A binder for this site on cell division control protein 6 from Haloarcula vallismortis faced a mixed chemical surface. The mostly helical patch set nonpolar side chains, which favor burial, among threonines, lysines and arginines, whose polar groups need water or a partner.

Target sequence: MTTQDKLALIGLLVLEFKGEAPAWTKETYEQYCTVTEMIEADTYTQRRMYAHLQAMVTHRFADSQEINKGHRQGRHLEFKLAIGIEEALDALEQESRFSSISETLYNIRSGR

Starting nanobody (VHH) sequence: QVKLEESGGGLVQAGRSLRLSCAASEHTFRINVMGWFRQAPGKERESVAVIDTKLGITSYADSVKGRFTISRDNAKKTLYLQMNSLKPEDTAVYYCAALNPRTLEPISWGQGTQVTVSS

Predicted starting complex, target first:
Amino acid sequence: MTTQDKLALIGLLVLEFKGEAPAWTKETYEQYCTVTEMIEADTYTQRRMYAHLQAMVTHRFADSQEINKGHRQGRHLEFKLAIGIEEALDALEQESRFSSISETLYNIRSGR
Amino acid sequence: QVKLEESGGGLVQAGRSLRLSCAASEHTFRINVMGWFRQAPGKERESVAVIDTKLGITSYADSVKGRFTISRDNAKKTLYLQMNSLKPEDTAVYYCAALNPRTLEPISWGQGTQVTVSS
């Protein structure tokens, strides 16, 4: 996984924590932008981030589901994690740039 | 030095609602994780709700899930606790706290605000 692959995955992970997954690319992108600002990483366009979301689907970290909501809009995809939240956090901790975010999320989830 | 100020406590009847507020200094509000704690007489202080102020991710004690909502207003540097369906068991002094993001241990506390729920 590249850094931008992980940033797209974190965007989806945040939505899972909030109970807002499965989510469209736009909602995932909003979370992605928040995370890139927090760690001062490059913020790609939504279209470029979408390519990284698709890479996460190919590598089985995420699932996509086709939504056919309207014939004018064409096909729409929703995304969710394909792995557990703990497994996603563990994968992200391997990169030092994400360790503080993943550690904070892990502790909030388990802080009982 | 006091960095956090709670308000909104009082005496209420069971089943009613209160909203607590916590005004924070700019330096304190830069801390990404904040929470509400409470202490009933003769009991240890316990975590009630926690929020990551940037991501909006929350966690709640089981005893308050579905009744309490933590939120924030980043522009006003204010943390809120909306307490619905209050029970006599919710009677306590409520504290706002800024937390170490890595350990979730409190770094600083407010003075506390008393909430008393009568049956």

Every effect on binding reported here came from a computed assessment of a modelled structure, not from an experiment. Numbering runs sequentially along each chain and follows no antibody scheme.

At the start, the nanobody's CDR2 loop lay against target V14, F17, M38 and L105, while CDR3 met target E103, T104, N107 and I108. A script made each candidate by mutating the working design, meaning the best one so far.

## Candidate 1: D52E and S59W

In CDR2, D52 only grazed target T104 and I108, and S59 grazed I108. In the D52E/S59W variant, the predicted bond with the target was stronger than in the starting design.

W59 packed against target I108 and G111, E52 made only light contacts, and binder L55 gained a backbone hydrogen bond to target K18. The indole plausibly covered nonpolar surface that serine could not, although the two mutations were not separated. Both were carried forward.

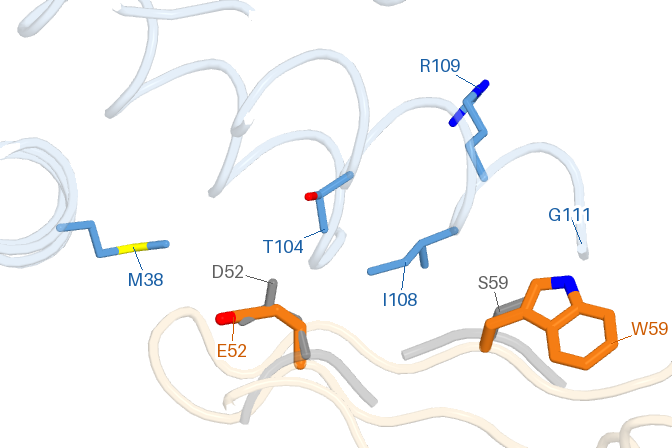
S59W and D52E near target M38, T104, I108 and G111, with old side chains in gray, new ones in orange and target residues in blue. In every panel, a dashed line is a polar contact in that particular model; the discussion ignores those that don't recur across predictions.

## Candidate 2: T58I and P101I

T58 in CDR2 brushed target I108, and P101 in CDR3 made a backbone hydrogen bond to target T104. Predicted affinity for the T58I/P101I variant went down.

No reliable pose emerged, and the pair was dropped. Losing proline may have loosened CDR3, but either mutation could have been responsible.

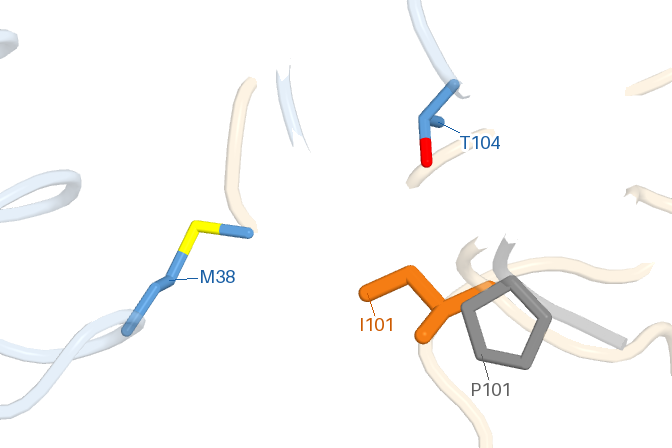
P101I beside target M38 and T104.

## Candidate 3: G56R and I57D

In CDR2, G56 lay just within reach of target K18, and I57 rested on target F17 and I108. The binder with G56R and I57D was a far weaker predicted hit than the working design.

It could not be placed with confidence. Aspartate on a nonpolar patch and arginine near a lysine were both plausible liabilities.

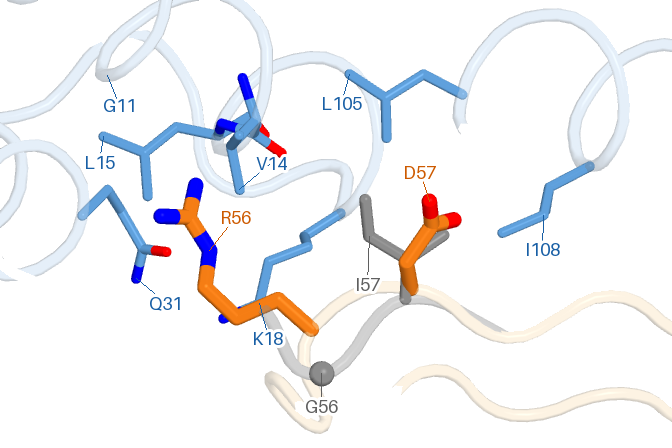
I57D and G56R, laid onto the earlier design's pose, near target V14, K18, L105 and I108.

## Candidate 4: I57L and P101A

Binder I57 contacted target F17 and I108, while the backbone of binder P101 bonded to target T104. Honestly, the I57L/P101A mutant looked like a wash in the prediction.

L57 kept both contacts and added target K18. A101 retained the hydrogen bond, which apparently did not require a proline ring. Neither mutation was kept.

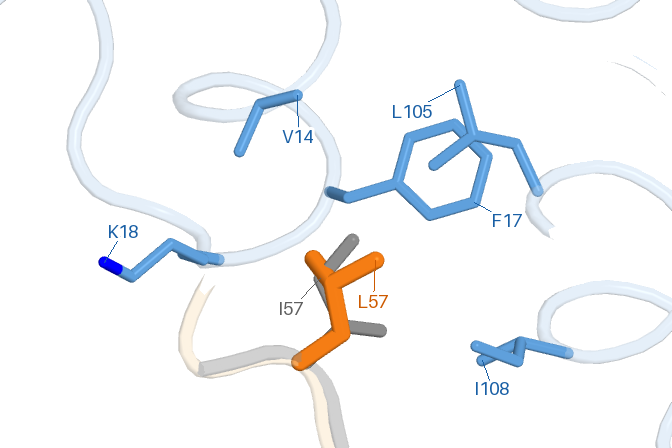
I57L among target F17, K18, L105 and I108.

## Candidate 5: L55I

L55 in CDR2 nestled against target V14, T34 and M38, with its backbone bonded to K18. In the L55I variant, the modelled association with the target was much weaker than in the working design.

There was no trustworthy pose to inspect. Because the two residues are isomers, shape was the likely issue: isoleucine branches next to the backbone and may have crowded the loop.

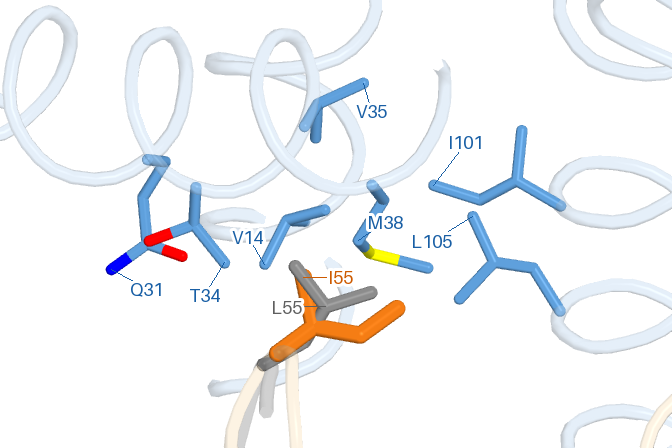
L55I facing target V14, T34, V35 and M38.

## Candidate 6: I57L

Binder I57, seated on target F17 and I108, was now changed to leucine alone. Predicted affinity for the I57L variant fell.

L57 touched target K18 and I108 but lost F17, suggesting that leucine fitted this patch less well. The comparison with candidate 4 hinted that P101A had offset the cost there, though it was never tried by itself.

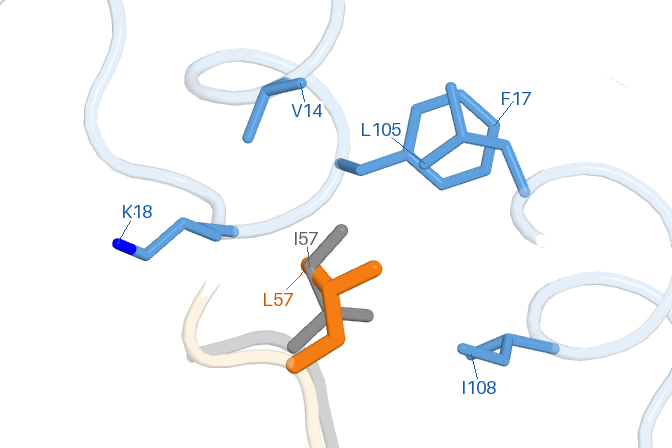
I57L with target V14, F17, K18 and I108.

## Candidate 7: I57Q

This mutation put an amide where binder I57 met target F17 and I108. The binder with I57Q came out as a much weaker computed hit than the working design.

Its binding geometry was uncertain. Glutamine probably paid to shed water beside hydrocarbon side chains that offered no hydrogen bonds in return.

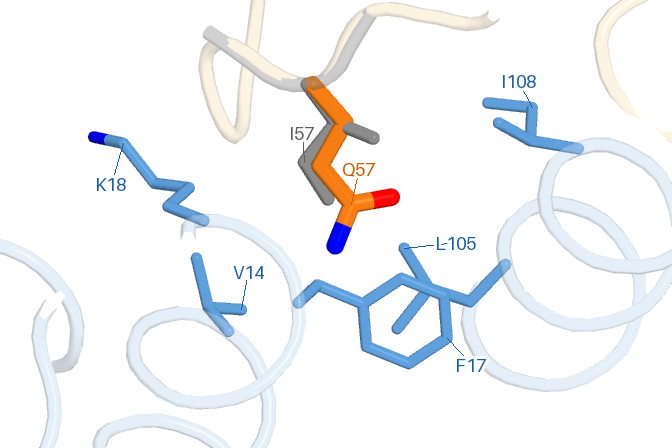
I57Q, overlaid on the earlier design's pose, near target F17, L105 and I108.

## Candidate 8: L104K

L104 in the binder's CDR3 leaned on target N107 and I108. The L104K mutant frankly looked like a step backward in predicted binding.

The model settled on no dependable pose. A flexible, charged lysine was presumably a poorer cover for target I108, so leucine stayed.

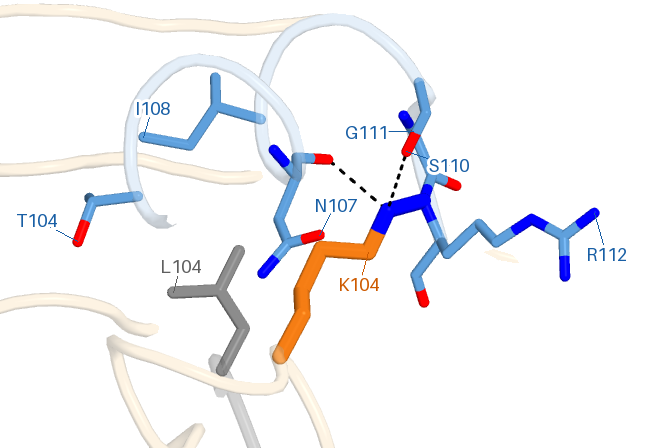
Binder L104K near target N107, I108 and R112.

## Candidate 9: I57V

Valine trimmed one carbon from binder I57, which lay on target F17 and I108. In the I57V variant, the computed bond with the target was stronger than in the working design.

V57 packed against target F17 and L105. Valine shares isoleucine's nonpolar, beta-branched shape, which leucine, glutamine and aspartate lack, and its smaller size may have let the loop seat more comfortably. I57V joined the working design.

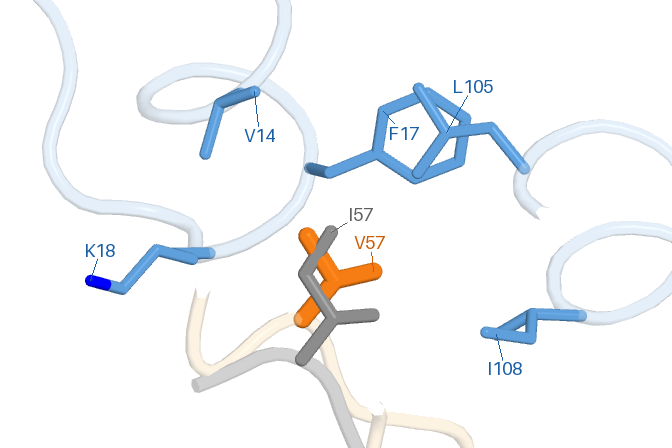
I57V beside target F17, L105 and I108.

## Candidate 10: W59F

W59 in CDR2 covered target I108 and G111. Predicted affinity for the W59F variant dropped.

F59 had the same partners, so the contacts did not explain the loss. The broader indole may simply have buried more surface, and it was retained.

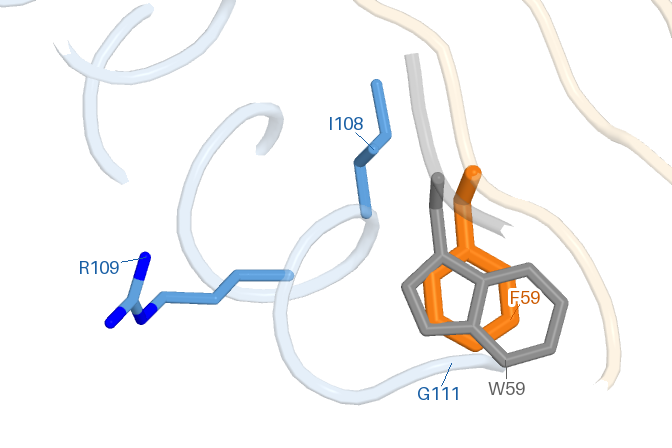
W59F against target I108, R109 and G111.

## Candidate 11: K54S

K54 in CDR2 rested against target M38. The binder with K54S was a stronger predicted hit than the working design.

S54 still met M38, while binder E52 lost packing against target I108. These contacts offered no clear reason for the gain, although a small, neutral, polar residue may have been easier to accommodate than lysine. K54S was carried forward.

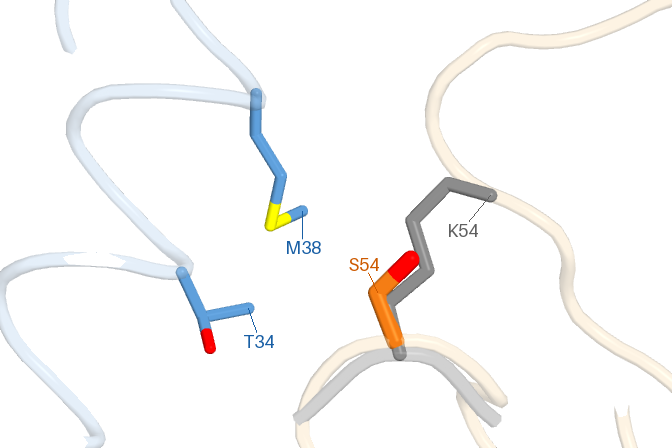
K54S next to target T34 and M38.

## Candidate 12: I31G and L55S

I31 in CDR1 contacted target M38, I101 and T104. Binder L55 lay on target V14, T34 and M38 and bonded to K18 through its backbone. Honestly, the I31G/L55S mutant looked like a setback in the model.

G31 made no lasting contact, while S55 kept the K18 bond and met target L105. Binder V33 and V50 picked up target I108, binder E52 picked up L105, and binder R102 lost its backbone bond to target N107. The new contacts probably could not repay the removal of two hydrophobic side chains, and neither mutation was kept.

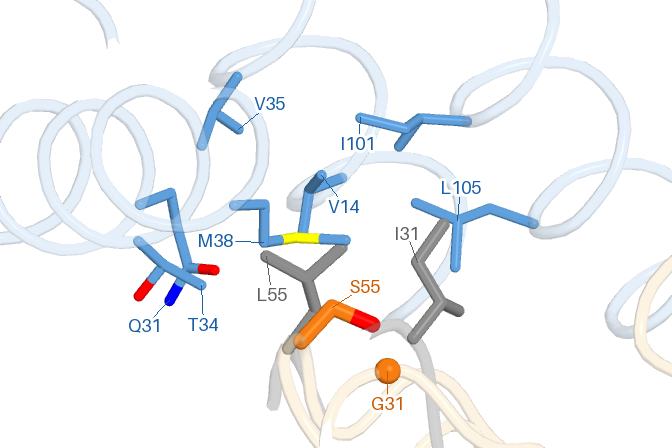
L55S and I31G near target V14, T34, M38, I101 and L105.

## Candidate 13: S54A

Alanine removed the hydroxyl from binder S54, which sat against target M38. In the S54A variant, the predicted hold on the target was far weaker than in the working design.

A54 only skimmed target T34 and M38, so small size alone seemed not to explain serine's advantage. The hydroxyl may have supported the loop's shape or solvation, though the contacts did not establish this.

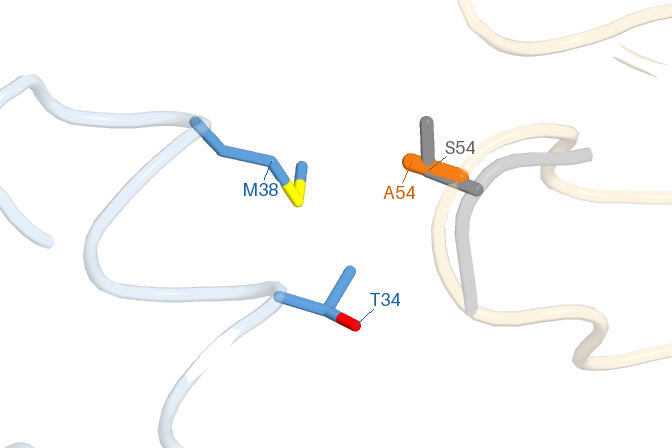
S54A alongside target T34 and M38.

## Candidate 14: N32Y and P101F

N32 in CDR1 had no consistent target partner, and binder P101 made its backbone bond to target T104. Predicted affinity for the N32Y/P101F variant went down sharply.

No credible pose was obtained. The added rings may have crowded the interface or reshaped the loops, but their effects could not be told apart.

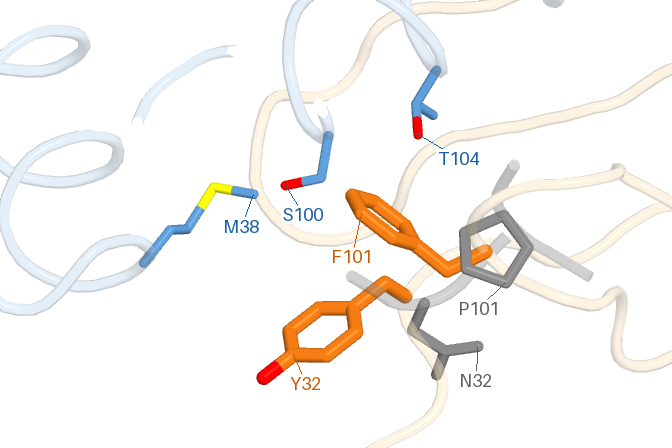
P101F and N32Y near target M38, S100 and T104.

## Candidate 15: L55E

Glutamate replaced binder L55, which touched target V14, T34 and M38 and made the backbone bond to K18. The binder with L55E was a far weaker modelled hit than the working design.

Its placement was unreliable. The likely cost was burying a carboxylate among largely nonpolar side chains.

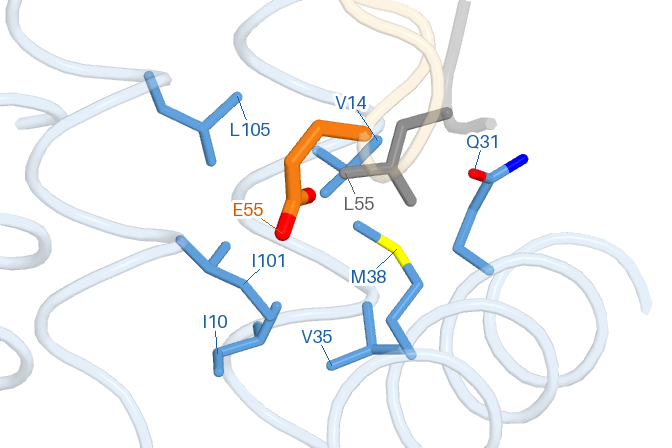
L55E, superimposed on the earlier design's pose, near target V14, V35, M38 and L105.

## Candidate 16: L55F

Phenylalanine replaced the same leucine, with its packing on target V14, T34 and M38 and its bond to K18. The L55F mutant honestly looked like an improvement in predicted binding.

F55 kept those contacts and reached target V35, I101 and L105. Binder R30 gained target M38 and I39, and binder I31 gained L105. Meanwhile binder S54 left M38, and binder R102 lost its backbone bond to target N107. The ring probably filled the space between the helices more fully, while avoiding isoleucine's early branch. L55F was adopted.

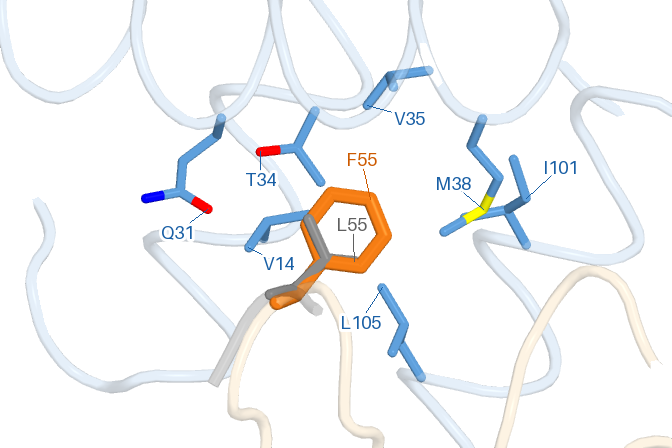
L55F among target V14, T34, V35, M38, I101 and L105.

## Candidate 17: V57L

Binder V57 now contacted target F17, L105 and I108. In the V57L variant, the computed bond with the target was much weaker than in the working design.

The pose was too uncertain to read. As in candidate 6, leucine's reach and branching appeared to suit this position poorly.

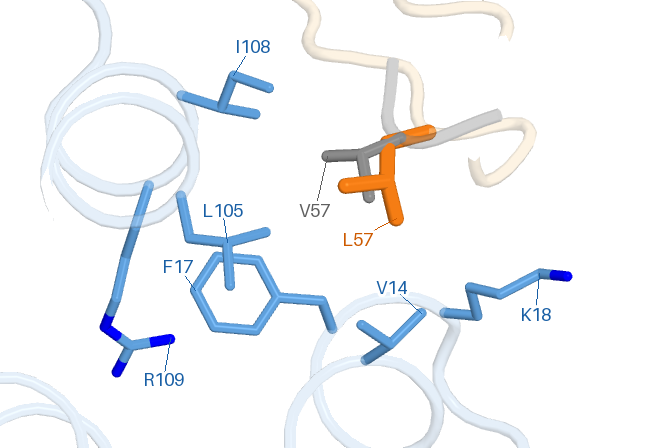
V57L near target F17, K18, L105 and I108.

## Candidate 18: R30K

R30 in CDR1 lay across target M38 and I39. Predicted affinity for the R30K variant stayed about the same.

K30 only grazed M38, and binder I31 lost its packing on target I101 and L105. Those contacts perhaps contributed little, or their loss was offset in some unseen way. R30 remained.

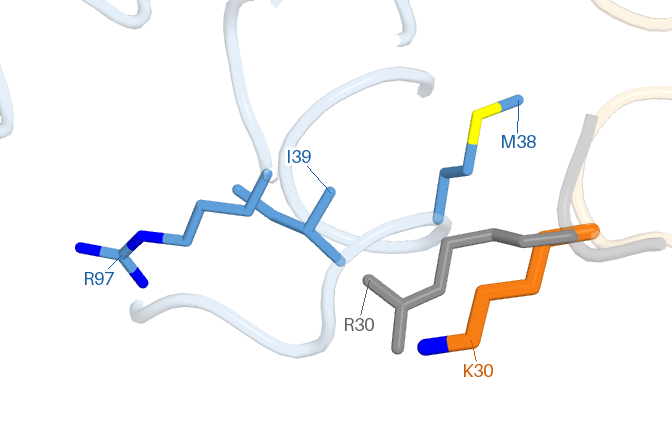
R30K beside target M38, I39 and R97.

## The resulting design

Candidate 16 was the best overall, with far better predicted binding than the start and a confidently modelled interface. It carried D52E, K54S, L55F, I57V and S59W, all in CDR2.

Final sequence: QVKLEESGGGLVQAGRSLRLSCAASEHTFRINVMGWFRQAPGKERESVAVIETSFGVTWYADSVKGRFTISRDNAKKTLYLQMNSLKPEDTAVYYCAALNPRTLEPISWGQGTQVTVSS

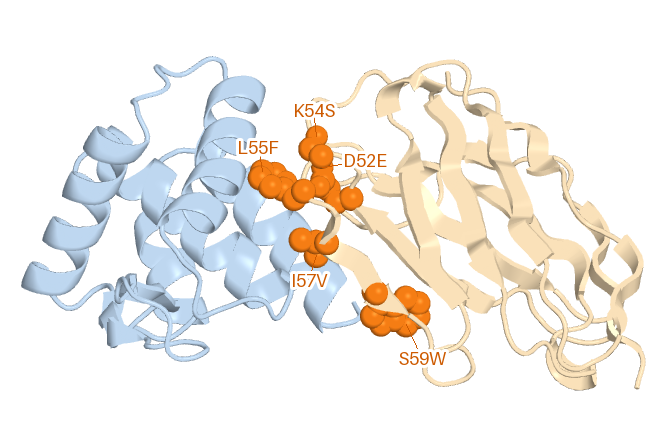
The whole final complex, with the target in pale blue, the binder in pale orange and side chains that differ from the start as orange spheres.

## What the predictions favored

The predictions favored a CDR2 loop with closely fitted nonpolar side chains. Binder position 55 did best with phenylalanine, reaching among target V14, T34, V35, M38, I101 and L105 while its backbone bonded to K18. Position 57 preferred compact, beta-branched valine against target F17, L105 and I108. Position 59 preferred tryptophan to phenylalanine over target I108 and G111. Position 54 was the polar exception, where serine beat both lysine and alanine. The contribution of binder E52 was never isolated.

Around this core, binder I31, V33, V50 and L104 supplied further nonpolar packing, and the backbone of P101 bonded to target T104. Binder position 30 accepted either arginine or lysine.

The models disfavored charged or polar replacements at binder positions 55, 57 and 104, along with both pairs of mutations that put a bulky residue at 101. Hydrophobicity alone was not enough: isoleucine at 55 and leucine at 57 each lowered predicted binding when introduced singly, suggesting that the position of a side chain's branch also had to match the target.